Side-chain substitutions in a minibinder for alpha N-terminal protein methyltransferase 1

The starting design was a helical minibinder of 75 residues that could not be placed with confidence on its target, alpha N-terminal protein methyltransferase 1 from Protostomia. All structures were computed, and computation alone decided whether a substitution strengthened, weakened or preserved binding.

Target sequence: MEKGDEIIENVDNENKSRDPIEAQKDPAFYTDAAAYWEKVPPTVNGVLGGFEKISSTDIVGSDSFLRGIFRMKNPPSRERVVDCGAGIGRITKNLLVRYFNKVDLVEQCRQFIEKSRENLRSSSKIGNYYCLGLQDFTPNSNFYDIVWVQWVLGHLNDEDLEAFFKRLIPGLKPNGVIVVKENLSGSGEVELDEEDSSVARPESLLLKIFDRAGLKVIKNVLQRNFPKGLYEVRMFCLKPKT

Starting binder sequence: DEDDEDDENMTPLQAARRMRRMLKRGGFKNYTFYAAVRYYFKLREMMDNGEIPDMSSREIIQLALELLLRELWGE

Predicted starting complex, target first:
Amino acid sequence: MEKGDEIIENVDNENKSRDPIEAQKDPAFYTDAAAYWEKVPPTVNGVLGGFEKISSTDIVGSDSFLRGIFRMKNPPSRERVVDCGAGIGRITKNLLVRYFNKVDLVEQCRQFIEKSRENLRSSSKIGNYYCLGLQDFTPNSNFYDIVWVQWVLGHLNDEDLEAFFKRLIPGLKPNGVIVVKENLSGSGEVELDEEDSSVARPESLLLKIFDRAGLKVIKNVLQRNFPKGLYEVRMFCLKPKT
Amino acid sequence: DEDDEDDENMTPLQAARRMRRMLKRGGFKNYTFYAAVRYYFKLREMMDNGEIPDMSSREIIQLALELLLRELWGE
């Protein structure tokens, strides 16, 4: 047995504790996630788990996707966007302020909100900061051209995620869209992370949730140029069904 | 988080837990954790043999992850 194989097995066994469906029903699912993020350093490296090097590749992929959205037959306007699960404002700072006249941020973690204010202090384009979880966020009616939702959906259980998307629909302006960028479980199963209190969903489940929420997928694009070993990341452009 | 000055007393199991946590937060699949553990033990062996300077457990973890990332980026 190679040195370290027993250690690997022990750590792997620690992660086989709970059914992801049952874990999502526990009220602690949300409070444990909030407690976890309060301990994370408010830096790009901290919010990306020590892997800040992926940030530029992520932004380039998102930029290409967003330009594709603006080239659609009936594109959204460029007036107002909301960055859902904004963290320290990384996506707002490096992407959204280049395209939109006003950017709002939703983030539950107060220390991340405080850091995002500092990171964004030089921009005149910052609108409202909402310090709340996405399960409690309801946009004003007819208010956003784009709702940007990246690397945050795993903290909502299936029911609250569907409800969140339903609440977004009246908040869209004419031709408005929802953008989702998210890790996908490659196993075909929901995968629980008990440490950060999140789930990774297979694409099939995520698509079912969009459909049940009254959304159709008009773009579905793979994030390219990430290092080997990352979960597959996809970008979705969603519109209300009608 | 834990005090950084306790890195010298980190057991191999504690080091592995830390590396798994860091890779999961970064969105890496589980097999990358296995490779990270192997880099970690190789580096500790090299340190014990005097082939590299003495380093804290935190420094060894950081170097192990850097070597892994270079491999995963194809560098």
């Amino acid at each position: 047995m190679e040195k370290g194989d027993e250690i690997i097995e022990n750590v792997d066994n620690e992660n086989k504790s709970r059914d992801p469906i049952e874990a999502q029903k526990d009220p602690a699912f949300y409070t444990d996630a909030a407690a976890y993020w309060e301990k994370v350093p408010p830096t790009v490296n901290g919010v990306l788990g020590g892997f800040e090097k992926i940030s530029s590749t992520d932004i380039v992929g998102s930029d290409s996707f967003l330009r594709g959205i603006f080239r659609m037959k009936n594109p959204p306007s460029r007036e107002r966007v909301v960055d859902c699960g904004a963290g320290i404002g990384r996506i707002t700072k490096n992407l959204l302020v280049r395209y939109f006249n006003k950017v709002d941020l939703v983030e539950q973690c107060r220390q991340f909100i405080e850091k995002s204010r500092e990171n964004l202090r030089s921009s005149s384009k910052i609108g409202n900061y909402y310090c709340l979880g996405l399960q409690d966020f309801t946009p004003n009616s007819n208010f956003y051209d784009i709702v940007w939702v990246q690397w945050v959906l795993g903290h909502l259980n299936d029911e609250d995620l569907e409800a969140f998307f339903k609440r977004l629909i009246p908040g869209l302006k004419p031709n408005g869209v929802i953008v989702v960028k998210e890790n996908l479980s490659g196993s075909g199963e929901v995968e629980l992370d008990e440490e950060d209190s999140s789930v990774a969903r297979p694409e099939s489940l995520l698509l079912k949730i969009f459909d049940r929420a009254g959304l159709k997928v008009i773009k579905n694009v793979l994030q390219r140029n990430f290092p080997k070993g990352l979960y597959e990341v996809r970008m979705f452009c969603l519109k209300p069904k009608t | 988080d834990e005090d950084d000055e306790d890195d010298e007393n980190m057991t191999p199991l504690q080091a592995a837990r830390r590396m798994r946590r860091m890779l999961k937060r970064g969105g890496f699949k589980n097999y990358t954790f296995y490779a990270a553990v192997r880099y970690y033990f190789k580096l500790r062996e090299m340190m014990d043999n005097g082939e590299i300077p003495d380093m804290s457990s935190r420094e060894i973890i950081q170097l192990a992850l850097e070597l892994l990332l270079r491999e995963l980026w194809g560098e």

The first step was Y31E, in the binder's third helix, and its predicted effect was stronger binding. The model now settled into a pose, although Glu31 made no lasting contact with the target. Exchanging an aromatic ring for a small acidic side chain may have helped indirectly, but the contacts did not show how. This design became the running best.

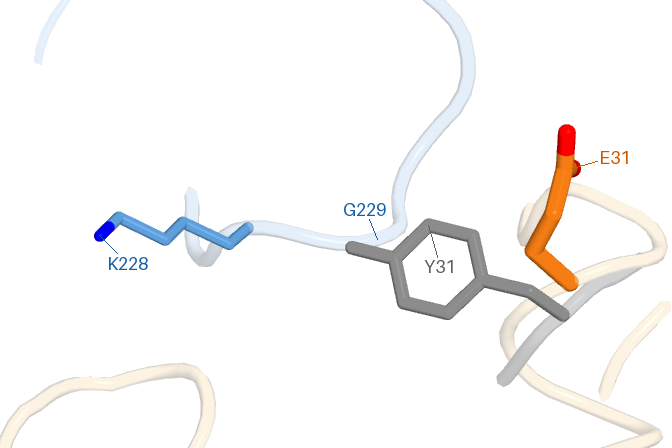
Y31E near target Lys228 and Gly229, with the old side chain in gray, the new one in orange and target residues in blue. In every panel, a dashed line is a polar contact in that particular model; the text follows the consensus of the predictions, so the two can differ.

The next step combined R20Y, K29R and N30F, and the predicted outcome was a gain in binding. In the binder's second helix, Arg20 had rested on target Asn15, whereas Tyr20 covered Val11 too. In the following loop, Arg29 kept the lysine's contacts, including a backbone hydrogen bond to target Gly229, and added a hydrogen bond to the backbone of Leu230. Phe30 traded the asparagine's hydrogen bond to target Asp12 for packing against Ile8 and Asp12. Greater burial of nonpolar surface plausibly helped, though this step could not apportion credit. All three substitutions were carried forward.

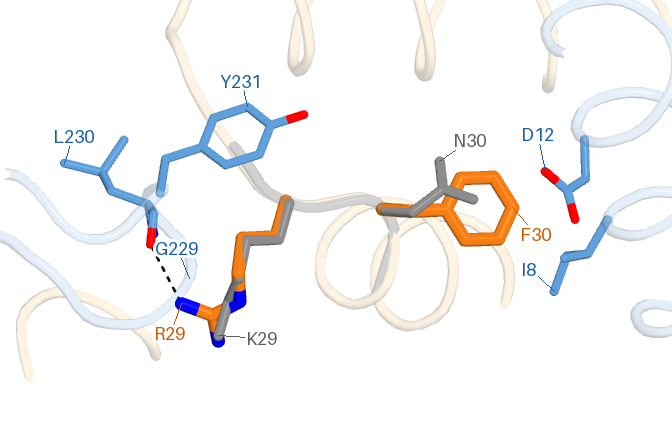
K29R and N30F with target Ile8, Asp12, Gly229, Leu230 and Tyr231.

With G27L, the binder was predicted to be far looser than the running best. Gly27, in the binder's loop, had formed a backbone hydrogen bond with target Tyr231, but with leucine no reliable pose remained. Glycine fits tight spaces and adopts backbone angles that other residues resist, and either property may have been needed here. Gly27 was retained.

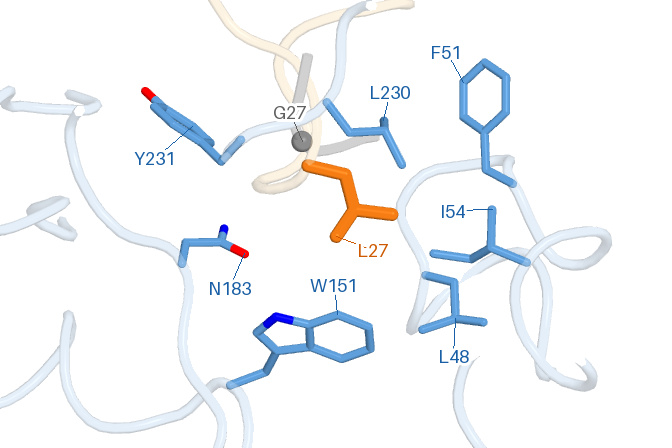
G27L among target residues including Leu48, Phe51, Leu230 and Tyr231.

Against the running best, the reversion Y20R was predicted to make a poorer binder. Arg20 still touched target Val11 but lost Asn15. This step isolated one of the three earlier substitutions and suggested that a flat ring covered this stretch of target helix better than a flexible, charged chain. Tyr20 stayed.

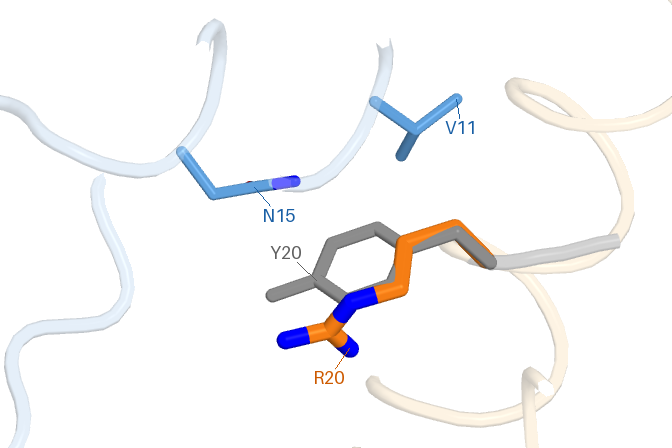
Y20R beside target Val11 and Asn15.

F28A, F30Y and R38I were assessed together, and the computed verdict was a large loss. Binder Phe28 had lain against target Phe51, Gly229 and Leu230, Phe30 against Ile8 and Asp12, and Arg38 had formed a salt bridge with Glu2. The variant had no dependable pose. Removing a ring, adding a hydroxyl or deleting a charge could each have been responsible, and none of the substitutions was kept.

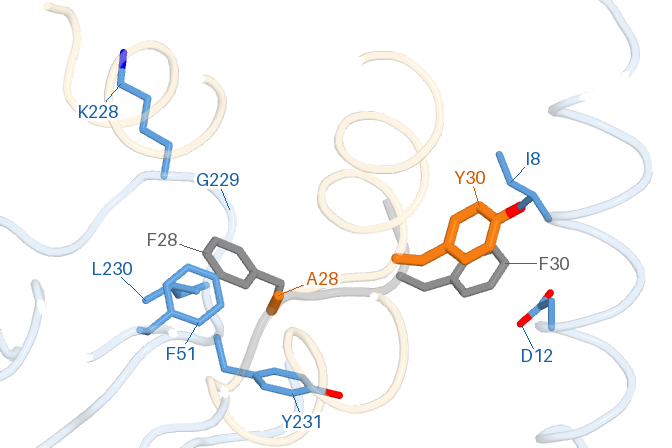
F28A and F30Y with target residues including Ile8, Asp12, Phe51, Gly229 and Leu230.

For L72P, in the binder's fourth helix, the predicted effect was weaker binding. Leu72 had packed against target Lys228 and shared a backbone hydrogen bond with it, whereas Pro72 only grazed that residue. Other contacts shifted as well, with binder Phe30 leaving target Ile8. Proline tends to distort helices and may have displaced this part of the backbone. Leu72 was retained.

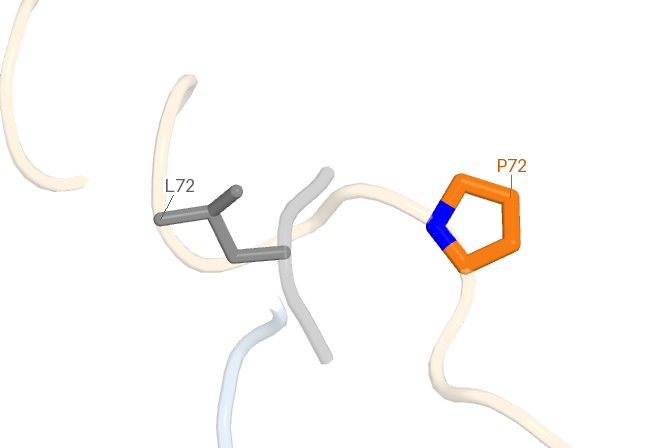
L72P, with the old binder laid onto the new pose and no target residue near enough to draw.

The predicted outcome of F30W was a large loss of binding. Phe30 had packed against target Ile8 and Asp12, but Trp30 held no consistent contact. The rigid double ring was probably too bulky for the site, so a larger aromatic surface brought no extra packing. Phe30 remained.

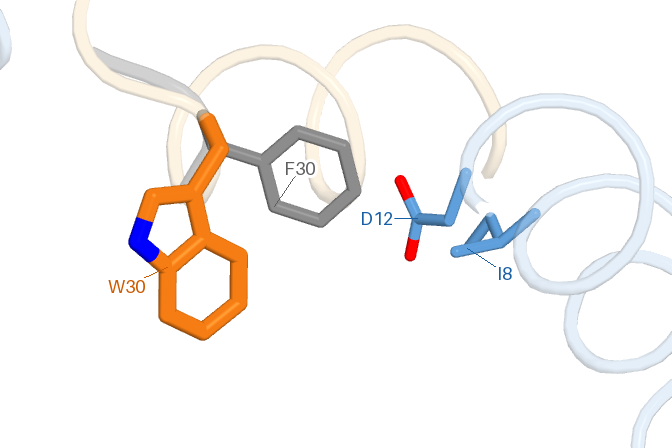
F30W beside target Ile8 and Asp12.

G26M, at the end of the binder's second helix, gave a binder that was modelled as tighter than the running best. Gly26 had only brushed target Leu48, Gly49, Phe51 and Leu230, while Met26 settled against Gly50 and Phe51. Its flexible, nonpolar chain appeared to fill unused space beside the target's ring, although binder Arg29 lost its packing on Leu230. Two adjacent glycines had thus responded oppositely to added bulk. Met26 was carried forward.

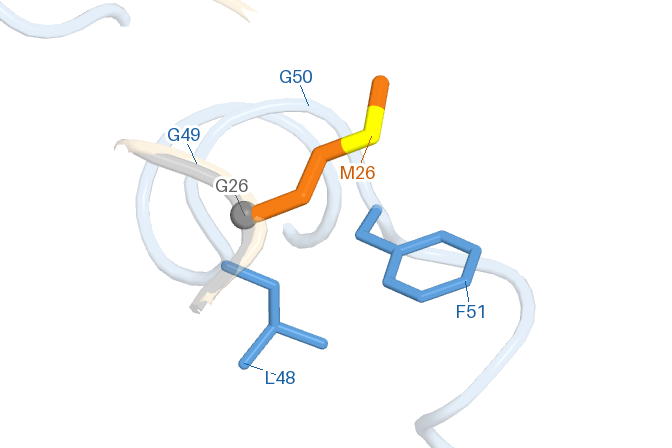
G26M with target Leu48, Gly49, Gly50 and Phe51.

Relative to the running best, V37T was expected to yield a poorer binder. Both residues, in the binder's third helix, packed against target Ile8, so the contacts alone did not explain the difference. Threonine resembles valine in shape but replaces a methyl group with a hydroxyl, which is probably unfavorable against a hydrocarbon side chain. Val37 stayed.

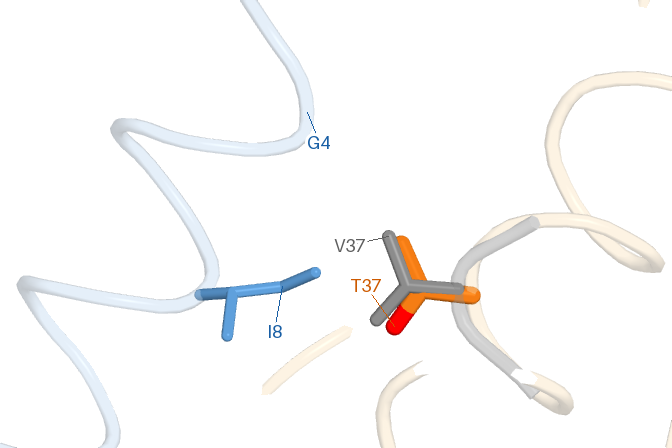
V37T near target Gly4 and Ile8.

For W73Y, the computed verdict was a large loss. Trp73, in the binder's fourth helix, had spanned target Phe51, Lys53, Ile54 and Pro227, whereas Tyr73 reached only Phe51 and Pro227. The smaller ring apparently left part of a broad, largely nonpolar patch uncovered. Trp73 was retained.

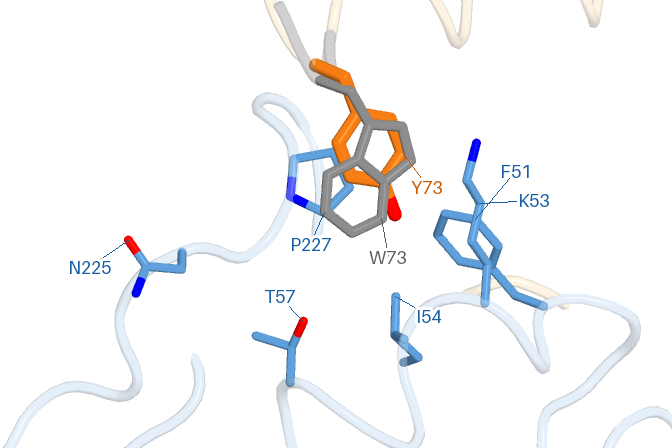
W73Y with target residues including Phe51, Lys53, Ile54 and Pro227.

The expected joint effect of F30R, L72Y and E75Q was binding that was neither stronger nor weaker. Arg30 lost the packing on target Ile8 and scarcely reached Asp12. Tyr72 preserved both interactions with target Lys228 and added contact with Gly229, while binder position 75 had no persistent partner before or after. Binder Lys24 also exchanged a hydrogen bond to target Tyr231 for salt bridges with Asp193 and Glu195. Gains and losses may have cancelled, and the running best was unchanged.

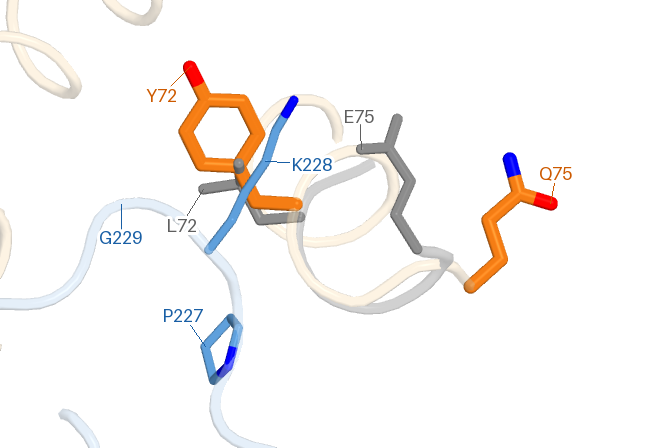
L72Y and E75Q near target Pro227, Lys228 and Gly229.

The predicted outcome of Y34K, in the binder's third helix, was a gain in binding. Lys34 kept the packing on target Ile8 but lost the tyrosine's hydrogen bond to Asp5. Elsewhere, binder Arg29 regained contact with target Leu230, and binder Lys24 lost its bond to Tyr231. These changes offered no clear explanation. A positive charge may have suited the acidic target helix, although Lys34 formed no salt bridge. The substitution was carried forward.

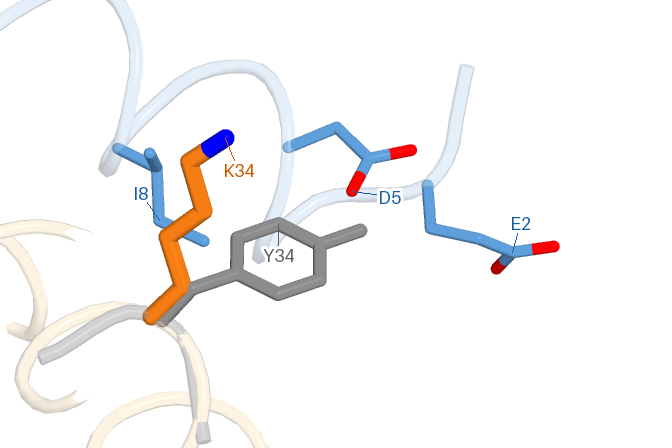
Y34K with target Glu2, Asp5 and Ile8.

Combining Y20R, R25Q and V37L gave a binder predicted to be far looser than the running best. Arg20 again lost target Asn15. Gln25 still lay against target Gly49 but could not reproduce the arginine's salt bridge with Glu195. Leu37 touched target Ile7 as well as Ile8. Y20R had already been unfavorable alone, and the missing charge pair may have added to the cost, but the shares could not be separated. All three were discarded.

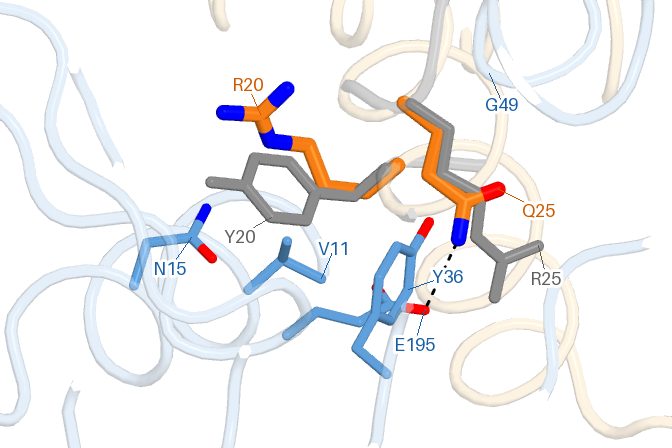
R25Q and Y20R with target Val11, Asn15, Tyr36, Gly49 and Glu195.

Against the running best, K24R was predicted to leave binding about unchanged. Lys24, in the binder's second helix, had packed against target Asp193. Arg24 added a salt bridge to that residue and a hydrogen bond to the backbone of Leu192. Such polar interactions compete with water, which may explain why they brought no net benefit. Lys24 stayed.

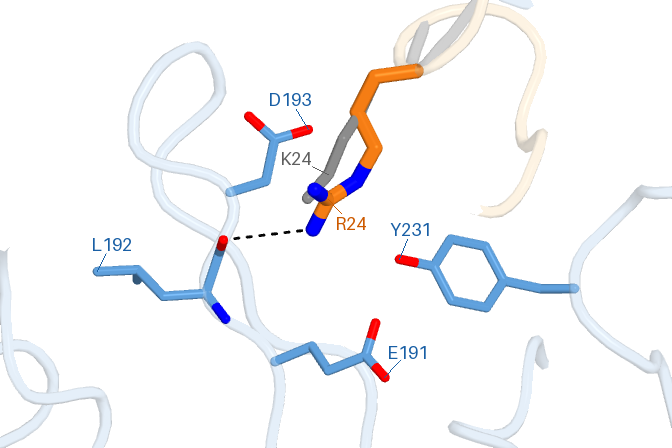
K24R with target Glu191, Leu192, Asp193 and Tyr231.

The computed verdict on L43V was neutral. Neither residue, in the binder's third helix, made sustained contact with the target, and the smaller side chain was apparently tolerated. Leu43 remained.

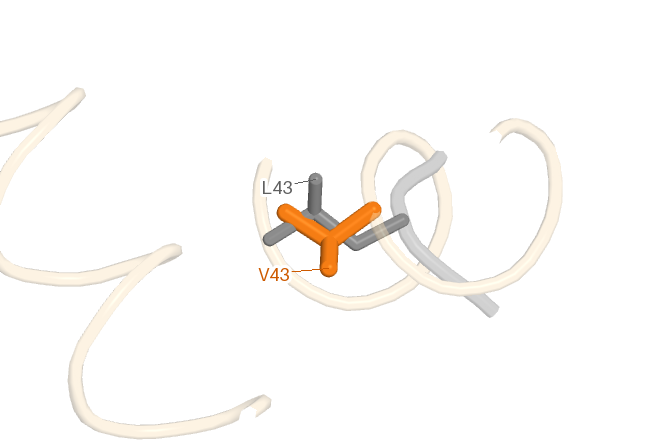
L43V, with no target residue near enough to draw.

The predicted effect of R29P was much weaker binding. Arg29 had formed a backbone hydrogen bond with target Gly229 and packed against Leu230 and Tyr231. Pro29 made only glancing contact with Gly229, and binder Thr32 also lost its hydrogen bond to that residue. Unlike lysine and arginine, proline has no backbone NH to donate, and its ring constrains the chain, so it probably broke the pairing of the two loops. Arg29 was retained.

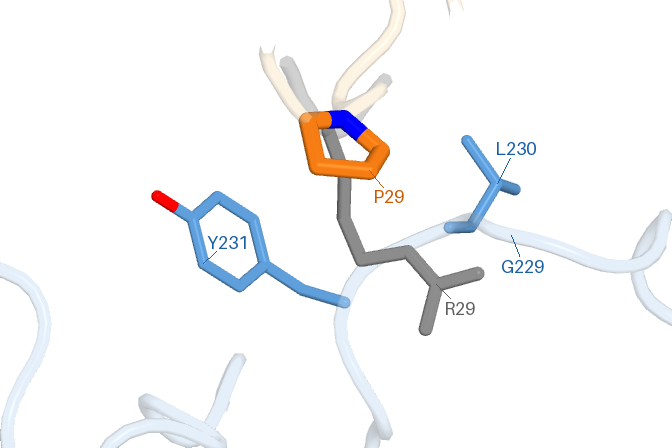
R29P beside target Gly229, Leu230 and Tyr231.

The best design overall carried R20Y, G26M, K29R, N30F, Y31E and Y34K. It had a confidently modelled interface and was predicted to bind far better than the starting design.

Final binder sequence: DEDDEDDENMTPLQAARRMYRMLKRMGFRFETFKAAVRYYFKLREMMDNGEIPDMSSREIIQLALELLLRELWGE

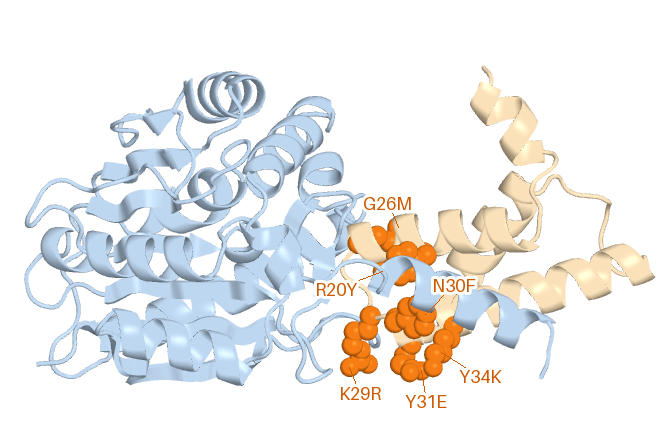
The whole final complex, with the target in pale blue, the binder in pale orange and side chains that differ from the start as orange spheres.

The predictions favored a binder that paired its backbone with the target loop from Lys228 to Tyr231, using Gly27, Arg29 and Leu72, with support from Thr32. Beside this pairing, they favored nonpolar side chains around target Phe51: methionine at binder position 26, phenylalanine at 28 and the broad ring of tryptophan at 73.

Along the target's N-terminal helix, the preferred design covered Ile7, Ile8 and Val11 with Tyr20, Phe30, Phe33, Val37 and Phe41. Basic binder residues bordered the interface, with Lys34 on target Ile8 and with Arg17, Arg25 and Arg38 paired to target Glu14, Glu195 and Asp5, respectively. Glutamate was preferred to tyrosine at binder position 31, despite making no steady contact. The predictions argued against bulk at binder position 27, proline at 29 or 72, tryptophan at 30, arginine at 20, a hydroxyl at 37 and a smaller ring at 73.